# Mutations in a minibinder against the THUMP domain of a *Treponema pallidum* tRNA sulfurtransferase

The target was the THUMP domain of the probable tRNA sulfurtransferase from *Treponema pallidum* subsp. *pallidum*: TTAEQALSCLLGITGWAAATACPKTMEAITRCAHAEATLAAREGKRTFRIEARRADKRFCRTSSEIAREVGAVIHQSGALSVDLHYPDVVIFIEVREREAFLYGAR

The starting design was a 75-residue minibinder: QKHPPYIALMNYTGNSEEMLKSLEEYLKGQMSEKDAKEAIELFRKFLETRDEKYLNEFKEFLMEVANIEVLVRVQ

Predicted starting complex, target first:
């Protein structure tokens, strides 16, 4: 199973993105995600969706809560509009043990 | 706090040549052109063989020449 999991990860790699680390707080995560959204808007992107995961299951928000709260701030800012099905950019948020990592699809 | 730059590798759609070209252009902004091309050759060997040794060499090279940490995202 460990060998199957490792092989699956290796076979699944088909893309890359530059990522930003930020402190594991909703405030920092939201600030960093908003910065990603602003950069995407400057590149002509119009719509977005948040995709959040928690490798650290003890984080104070669920993945759904992260997506909703961060998405709301970006939407209210006017930087981008929400499109859950065919967004111009997906902003990924990965909460790990020590830090959160954020990146947009490239 | 200072953070090293990070590259996430992920399961996302696109053909491998387009991905390699975009990654090379990004790396040229982070390191010498010679080093960027060497990194791309290591990653290309990984994509062609799916042999973990080339992925590990790629990760080690990026850290050595540019202090870039590679993250692997599993879907």
């Amino acid at each position: 199973t460990t060998a199957e999991q490792a092989l699956s990860c290796l076979l699944g790699i088909t893309g890359w993105a530059a990522a930003t680390a930020c402190p594991k707080t909703m405030e920092a995560i939201t600030r960093c995600a908003h910065a990603e959204a602003t950069l995407a808007a400057r590149e002509g992107k119009r719509t977005f969706r948040i995709e959040a995961r928690r490798a650290d299951k003890r984080f104070c928000r669920t993945s759904s809560e992260i997506a909703r709260e961060v998405g709301a701030v970006i939407h209210q800012s006017g930087a981008l509009s929400v499109d859950l099905h065919y967004p111009d950019v997906v902003i990924f948020i990965e909460v790990r043990e020590r830090e959160a990592f954020l990146y947009g699809a490239r | 706090q200072k953070h090293p730059p990070y590259i996430a590798l992920m399961n996302y759609t696109g053909n491998s040549e387009e991905m390699l070209k975009s990654l090379e252009e990004y790396l040229k902004g982070q390191m010498s052109e010679k080093d960027a091309k060497e990194a791309i050759e290591l990653f290309r060997k990984f994509l062609e063989t799916r042999d973990e040794k080339y992925l590990n060499e790629f990760k080690e090279f990026l850290m050595e020449v540019a202090n870039i940490e590679v993250l692997v995202r599993v879907q």

The site centered on an exposed strand edge of the target. The binder's first strand paired with it, with Y6, A8 and M10 making backbone hydrogen bonds to target A19, A17, G15 and T14. Binder I7, L23 and Y26 gathered around target W16, while binder L9, F46 and V72 met target I13. The target's F101 and Y103 offered further aromatic surface.

All structures and effects on binding described here were computed by structure prediction, and none was measured. Each mutant was made from, and compared with, the best design up to that point, called the working design.

## Y12→F and L47→H

Binder Y12, in a loop, touched target A105 and made a backbone hydrogen bond to T14. Binder L47, in helix 2, grazed target I13. The pair was predicted to be neutral and was not kept. F12 retained the hydrogen bond and lay against target F92, while H47 had no lasting contact. Neither the tyrosine hydroxyl nor the leucine seemed essential in this background.

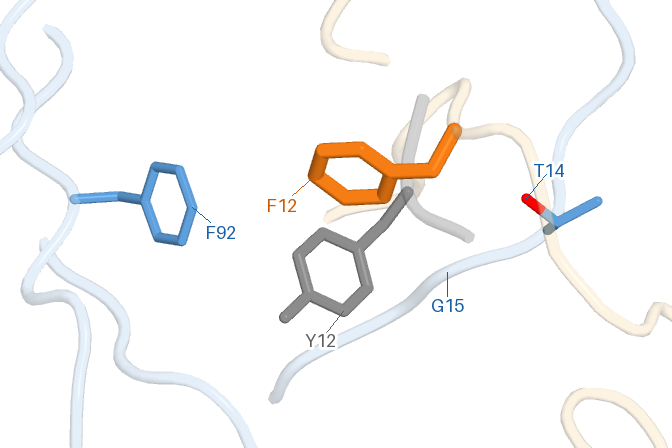
Y12→F near target T14, G15 and F92, with the old side chain gray, the new one orange and target residues blue. The close-ups each come from a single predicted structure, whose polar contacts are dashed; only those that persist from model to model count as bonds in the text.

## F46→R

Binder F46, in helix 2, rested against target I13. Arginine left predicted binding about the same, and the starting design stayed in place. R46 made no consistent contact with the target, which suggested that the ring's contact was worth little at this stage.

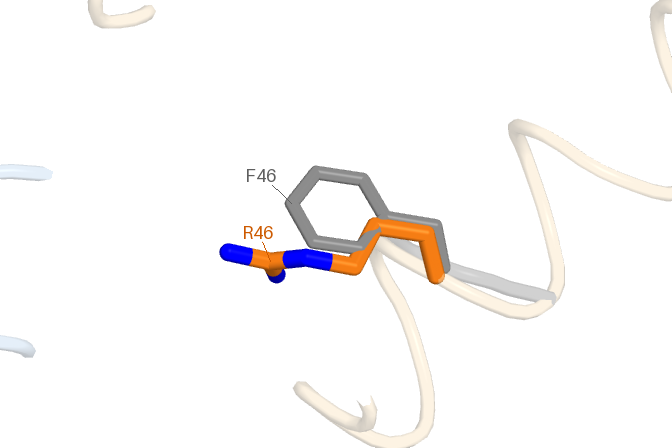
F46→R, with the old binder overlaid on the new pose and no target residue near enough to draw.

## Y26→I

Binder Y26, in helix 1, lay against target W16. The isoleucine mutant came out behind in the prediction and was dropped. It could not be placed reliably on the target, so its contacts were unknown. A short, branched side chain may have been unable to cover the tryptophan as the aromatic ring had.

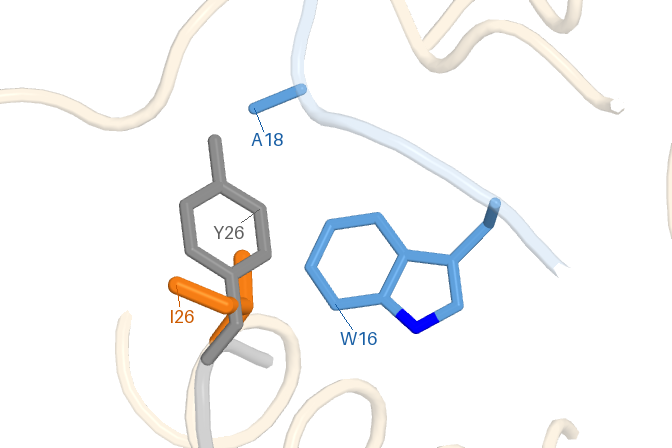
Y26→I beside target W16 and A18.

## Y6→V and A8→F

In the binder's pairing strand, Y6 touched target A19, A21 and F101, and A8 touched target Y103. Together the mutations were predicted to be neutral, and neither was retained. Backbone pairing survived. V6 lost target A21, whereas F8 reached A19, E94, R96, F101 and Y103, and binder R73 lost its contact with Y103. Gains and losses may have cancelled.

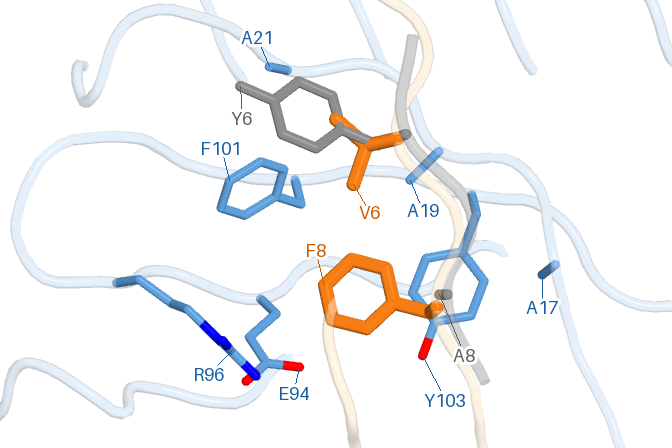
Y6→V and A8→F among target A19, A21, E94, R96, F101 and Y103.

## M10→H and N11→D

Binder M10 paired with the backbone of target T14 and G15 and touched G15, W16, A17 and Y103. Binder N11, in the following loop, touched target G12. This mutant was expected to be a much stronger binder and became the working design.

H10 preserved the pairing, exchanged target A17 for A105 and added a hydrogen bond to the W16 backbone. D11 still touched target G12. Binder T13 and N15 gained backbone hydrogen bonds to target T14 as Y12 lost its own, and binder R73 lost a salt bridge to target E94. Histidine can both pack and hydrogen-bond, which plausibly suited a strand edge, but aspartate may also have reshaped the loop. Neither mutation was tested alone.

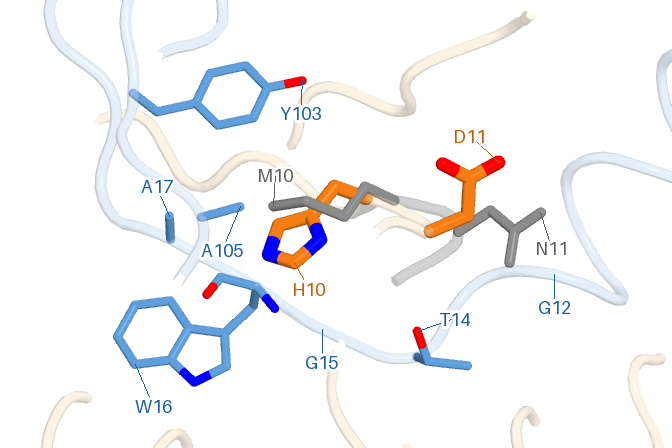
M10→H and N11→D with target G12, T14 to A17, Y103 and A105.

## Y6→K

Binder Y6 covered target A19, A21 and F101 from the pairing strand. Lysine was predicted to impair binding, so tyrosine stayed. K6 held the backbone bond to target A19 but packed only against F101. A flexible, charged side chain was probably a poorer cover for this nonpolar patch.

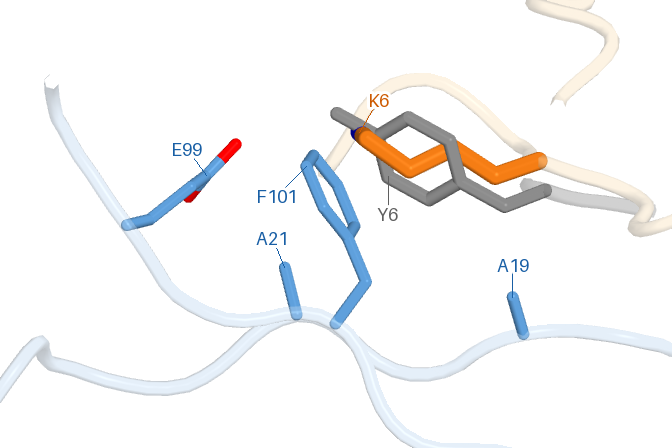
Y6→K near target A19, A21, E99 and F101.

## H10→P and R50→K

Binder H10 paired with target T14 and G15, while binder R50, in a loop, hydrogen-bonded to the backbone of target L10, L11 and I13. The combination was predicted to be strongly deleterious and was discarded. No dependable binding arrangement emerged. Proline lacks the backbone NH used in strand pairing, and lysine cannot reproduce arginine's broad array of donors, so either could have been responsible.

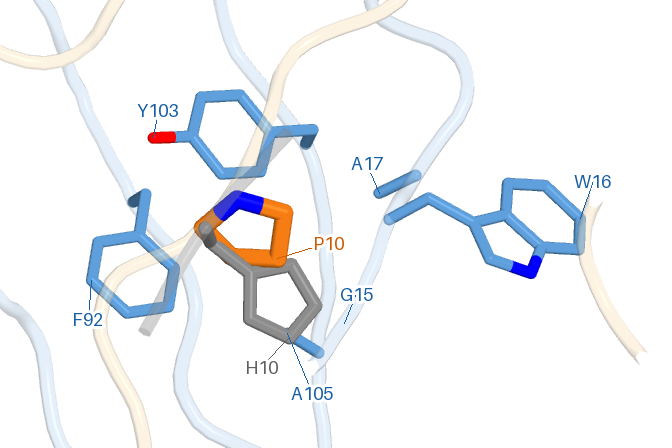
H10→P with target G15, W16, A17, F92, Y103 and A105.

## L9→W

Binder L9, in the pairing strand, contacted target I13. The tryptophan mutant came out far behind in the prediction and was set aside. Its position on the target was uncertain. The indole may have been too bulky to fit where the two strands met.

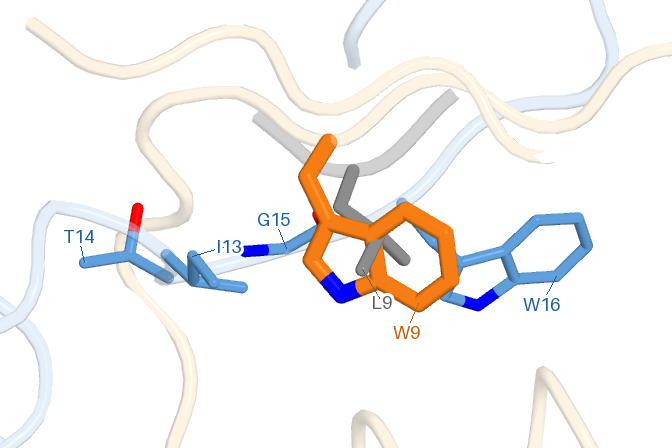
L9→W alongside target I13, T14, G15 and W16.

## I7→Y and L47→Y

Binder I7 met target W16 from the strand, and binder L47 lightly brushed target I13 from helix 2. The double mutant was expected to be a much weaker binder and was not pursued. The prediction gave no trustworthy complex. Crowding by either tyrosine was plausible, although position 47 had accepted histidine in an earlier background.

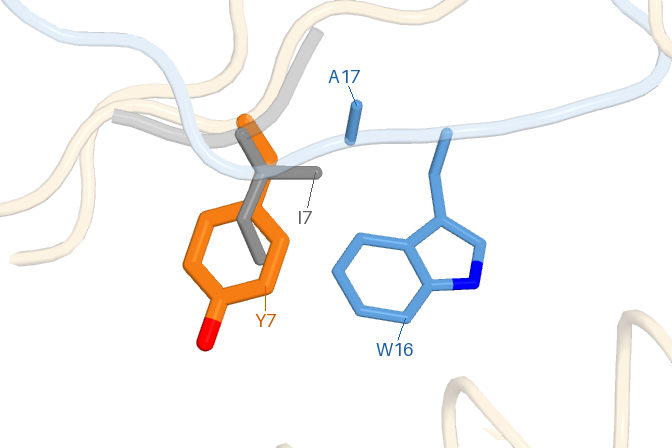
I7→Y next to target W16 and A17.

## T13→W

Binder T13, in the loop after the strand, made a backbone hydrogen bond to target T14 and also bonded to the backbone of R106. Tryptophan was predicted to be deleterious and was rejected. W13 leaned on target R106 but made neither bond, suggesting that bulk did not repay the loss of well-placed polar contacts.

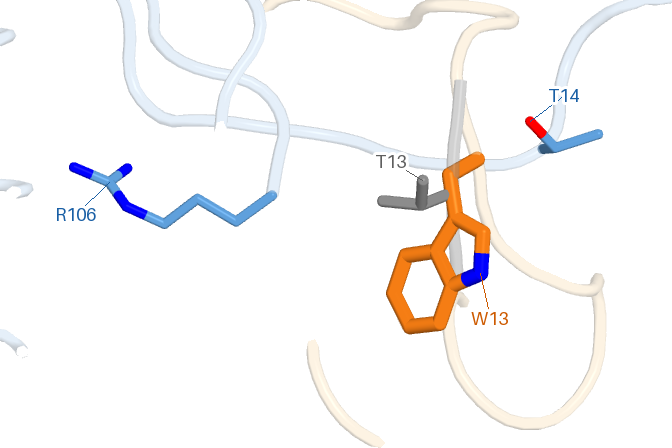
T13→W with target T14 and R106.

## Y6→L and H10→R

Binder Y6 touched target A19, A21 and F101, and binder H10 touched target G15, W16, Y103 and A105. The mutations were predicted to impair binding severely, leaving the working design unchanged. L6 retained the tyrosine's contacts. R10 kept the strand pairing and reached target F92, but lost its packing against G15 and W16 and the bond to the W16 backbone. Binder T13 also lost its bond to target T14. These changes pointed toward position 10 without excluding a cost from leucine.

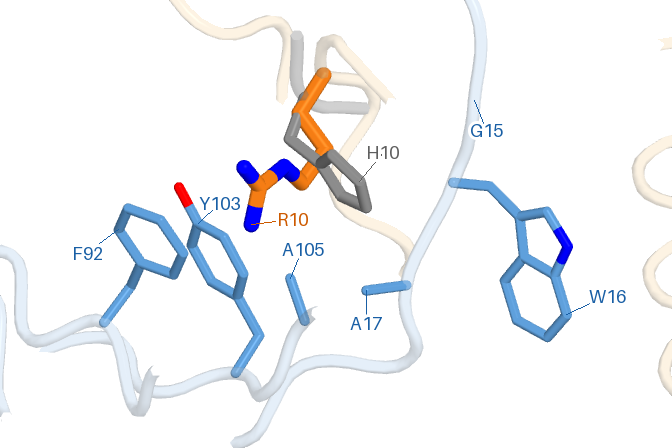
H10→R among target G15, W16, A17, F92, Y103 and A105.

## Y12→P

In the working design, loop residue Y12 sat against target V90, F92 and A105. Proline came out far behind in the prediction and was not kept. The mutant had no well-defined placement. Removing the aromatic ring and restricting the backbone could both have disturbed the loop's fit.

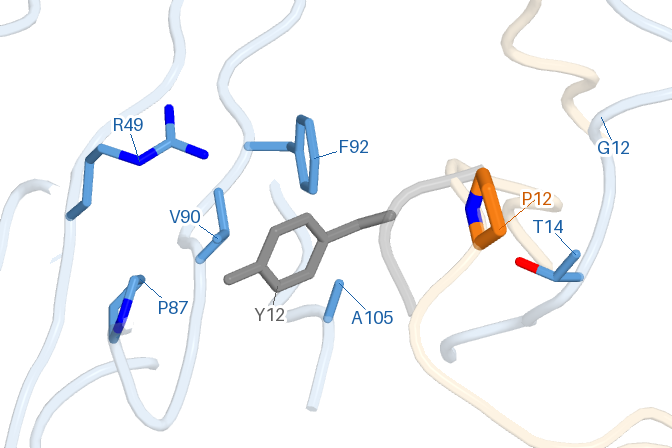
Y12→P overlaid on the earlier pose, near target residues including T14, V90, F92 and A105.

## L23→K

Binder L23, in helix 1, made a nonpolar contact with target W16. Lysine was predicted to be neutral and was not adopted. K23 still touched W16 and added a hydrogen bond to its backbone. Meanwhile binder T13 and N15 lost bonds to target T14, and binder Y12 gained one. The position evidently tolerated a long polar side chain, with any benefit perhaps offset by the loop changes or the cost of burying a charge.

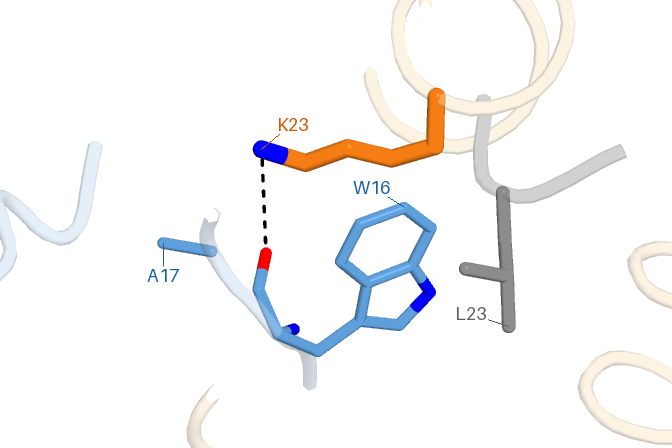
L23→K beside target W16 and A17.

## H10→G and R50→K

Binder H10 lay against target G15 and W16, and binder R50 bonded to the backbone of target L10, L11 and I13. This mutant was expected to be a far weaker binder and was dropped. Its contacts could not be assigned with confidence. Glycine removes the side chain and tends to loosen strands, but R50→K was also present in the proline mutant and might have contributed to both losses.

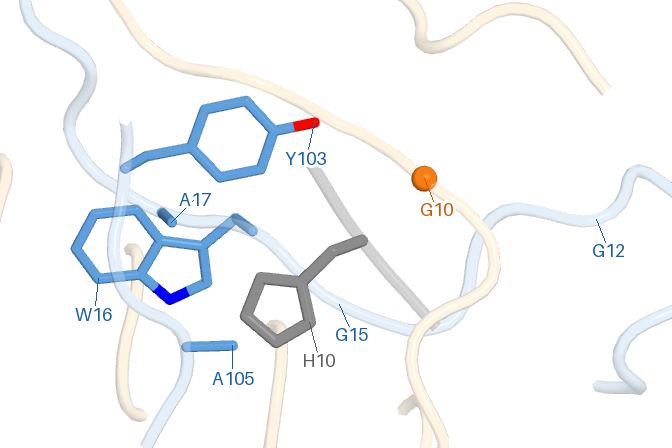
H10→G near target G12, G15, W16, A17, Y103 and A105.

## G14→H

Binder G14, in the loop before helix 1, had only a glancing contact with target T14. Histidine was predicted to improve binding and entered the working design. H14 hydrogen-bonded to the backbone of target P87 and rested against D88 and R106. Nearby contacts shifted, with binder Y12 gaining target P87 and losing A105, and binder D11 leaving target G12. The gain probably came from extending the interface to a target loop that glycine could not reach.

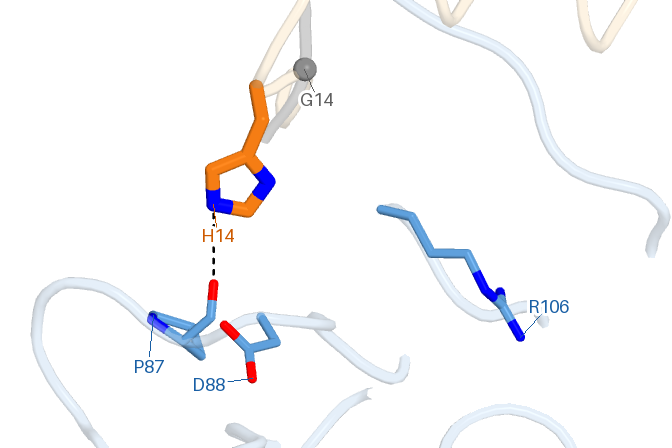
G14→H with target P87, D88 and R106, the old binder overlaid on the new pose.

## F46→H

Binder F46 now touched target L10 as well as I13 from helix 2. Histidine was predicted to be strongly deleterious, so phenylalanine remained. H46 scarcely reached I13, and binder L9, H10 and Y12 lost contacts with target W16, F92 and P87, respectively. Because arginine had been neutral here in the starting design, polarity alone did not explain the result. The nonpolar ring may have become more important as the interface changed.

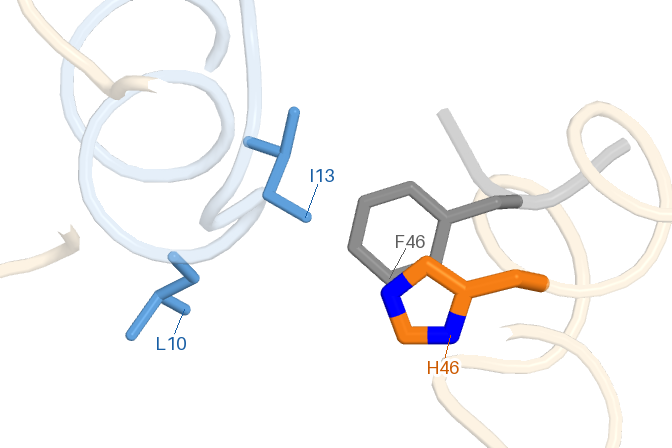
F46→H near target L10 and I13.

## L23→Q

Binder L23 still lay against target W16 from helix 1. Glutamine was predicted to be beneficial and was carried forward. Q23 maintained that contact and hydrogen-bonded to both the backbone and the side chain of W16, while binder I7 gained target A17 and A18. Lysine, in an earlier background, had made only the backbone bond. An uncharged amide, able to donate and accept, probably matched the tryptophan's polar groups better.

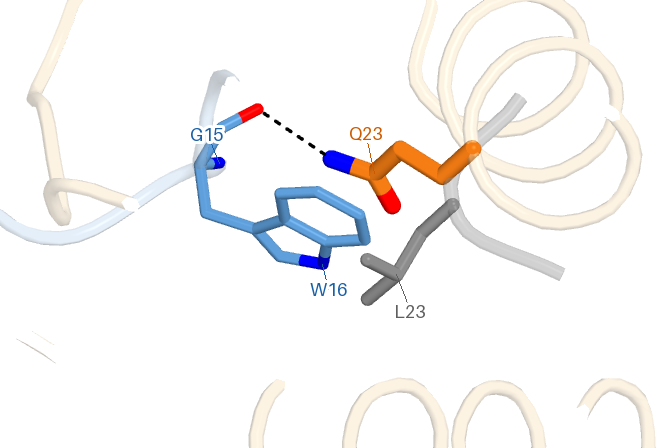
L23→Q beside target G15 and W16.

## H14→G and F43→Y

Binder H14 touched target Y86, D88 and R106 and bonded to the backbone of P87 and R106. Binder F43, in helix 2, covered target T14, G15 and W16. The mutant came out far behind in the prediction and was discarded. G14 was left with a marginal contact to target R106. Y43 gained a bond to the target G15 backbone but lost T14, and binder T13 lost its bonds to that threonine too. Removing histidine probably hurt, given its earlier benefit, and the added hydroxyl may have compounded the loss.

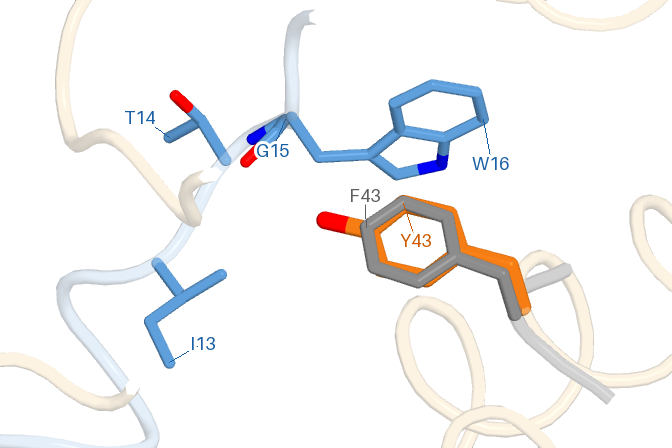
F43→Y alongside target I13, T14, G15 and W16.

## Y6→F and L9→F

In the binder's strand, Y6 contacted target A19, A21 and F101, and L9 contacted target I13. The pair was predicted to impair binding greatly and was not retained. No reliable complex was obtained. The resemblance to L9→W suggested crowding at position 9, although the loss of the Y6 hydroxyl was not examined separately.

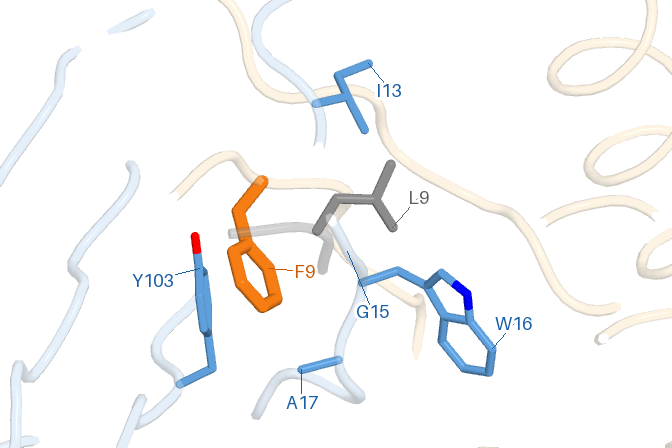
L9→F with target I13, G15, W16, A17 and Y103.

## The design with M10→H, N11→D, G14→H and L23→Q

The best design overall carried these four mutations: QKHPPYIALHDYTHNSEEMLKSQEEYLKGQMSEKDAKEAIELFRKFLETRDEKYLNEFKEFLMEVANIEVLVRVQ

It was expected to be a much stronger binder than the starting design, and its interface was predicted with confidence. It preserved the original strand pairing, added hydrogen bonds around target W16 and reached the target loop from Y86 to D88.

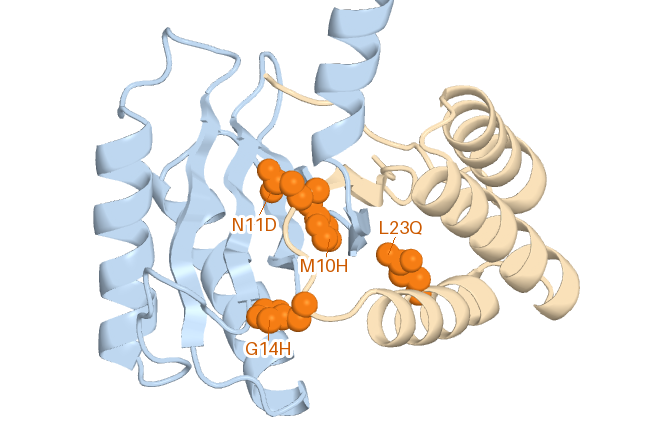
The final complex, with the target pale blue, the binder pale orange and side chains that differ from the start as orange spheres.

## What the predictions favored

The predictions favored a binder strand paired through positions 6, 8 and 10 with the target edge from T14 to A19. Position 6 suited a side chain able to cover nonpolar surface, such as tyrosine, and position 9 did best as leucine beside target I13. Histidine at 10 was favored together with aspartate at 11. Around target W16, the preferred arrangement combined packing from binder I7, Y26 and F43 with an uncharged hydrogen-bonding partner, Q23.

In the binder's loop, the predictions favored an aromatic residue at 12, a small polar threonine at 13 and histidine at 14 reaching target P87, D88 and R106. Near target L10 and I13, the later designs used a nonpolar ring at binder position 46 and backbone hydrogen bonds from R50.

The single mutations to avoid in the binder were lysine at 6, tryptophan at 9 or 13, proline at 12, isoleucine at 26 and histidine at 46. Replacing H10 or R50, or placing tyrosine at 7, 43 or 47, was disfavored only in double mutants, so those warnings were less certain. Overall, polar side chains that both packed and hydrogen-bonded to the target's backbone fared better in the predictions than added hydrophobic bulk.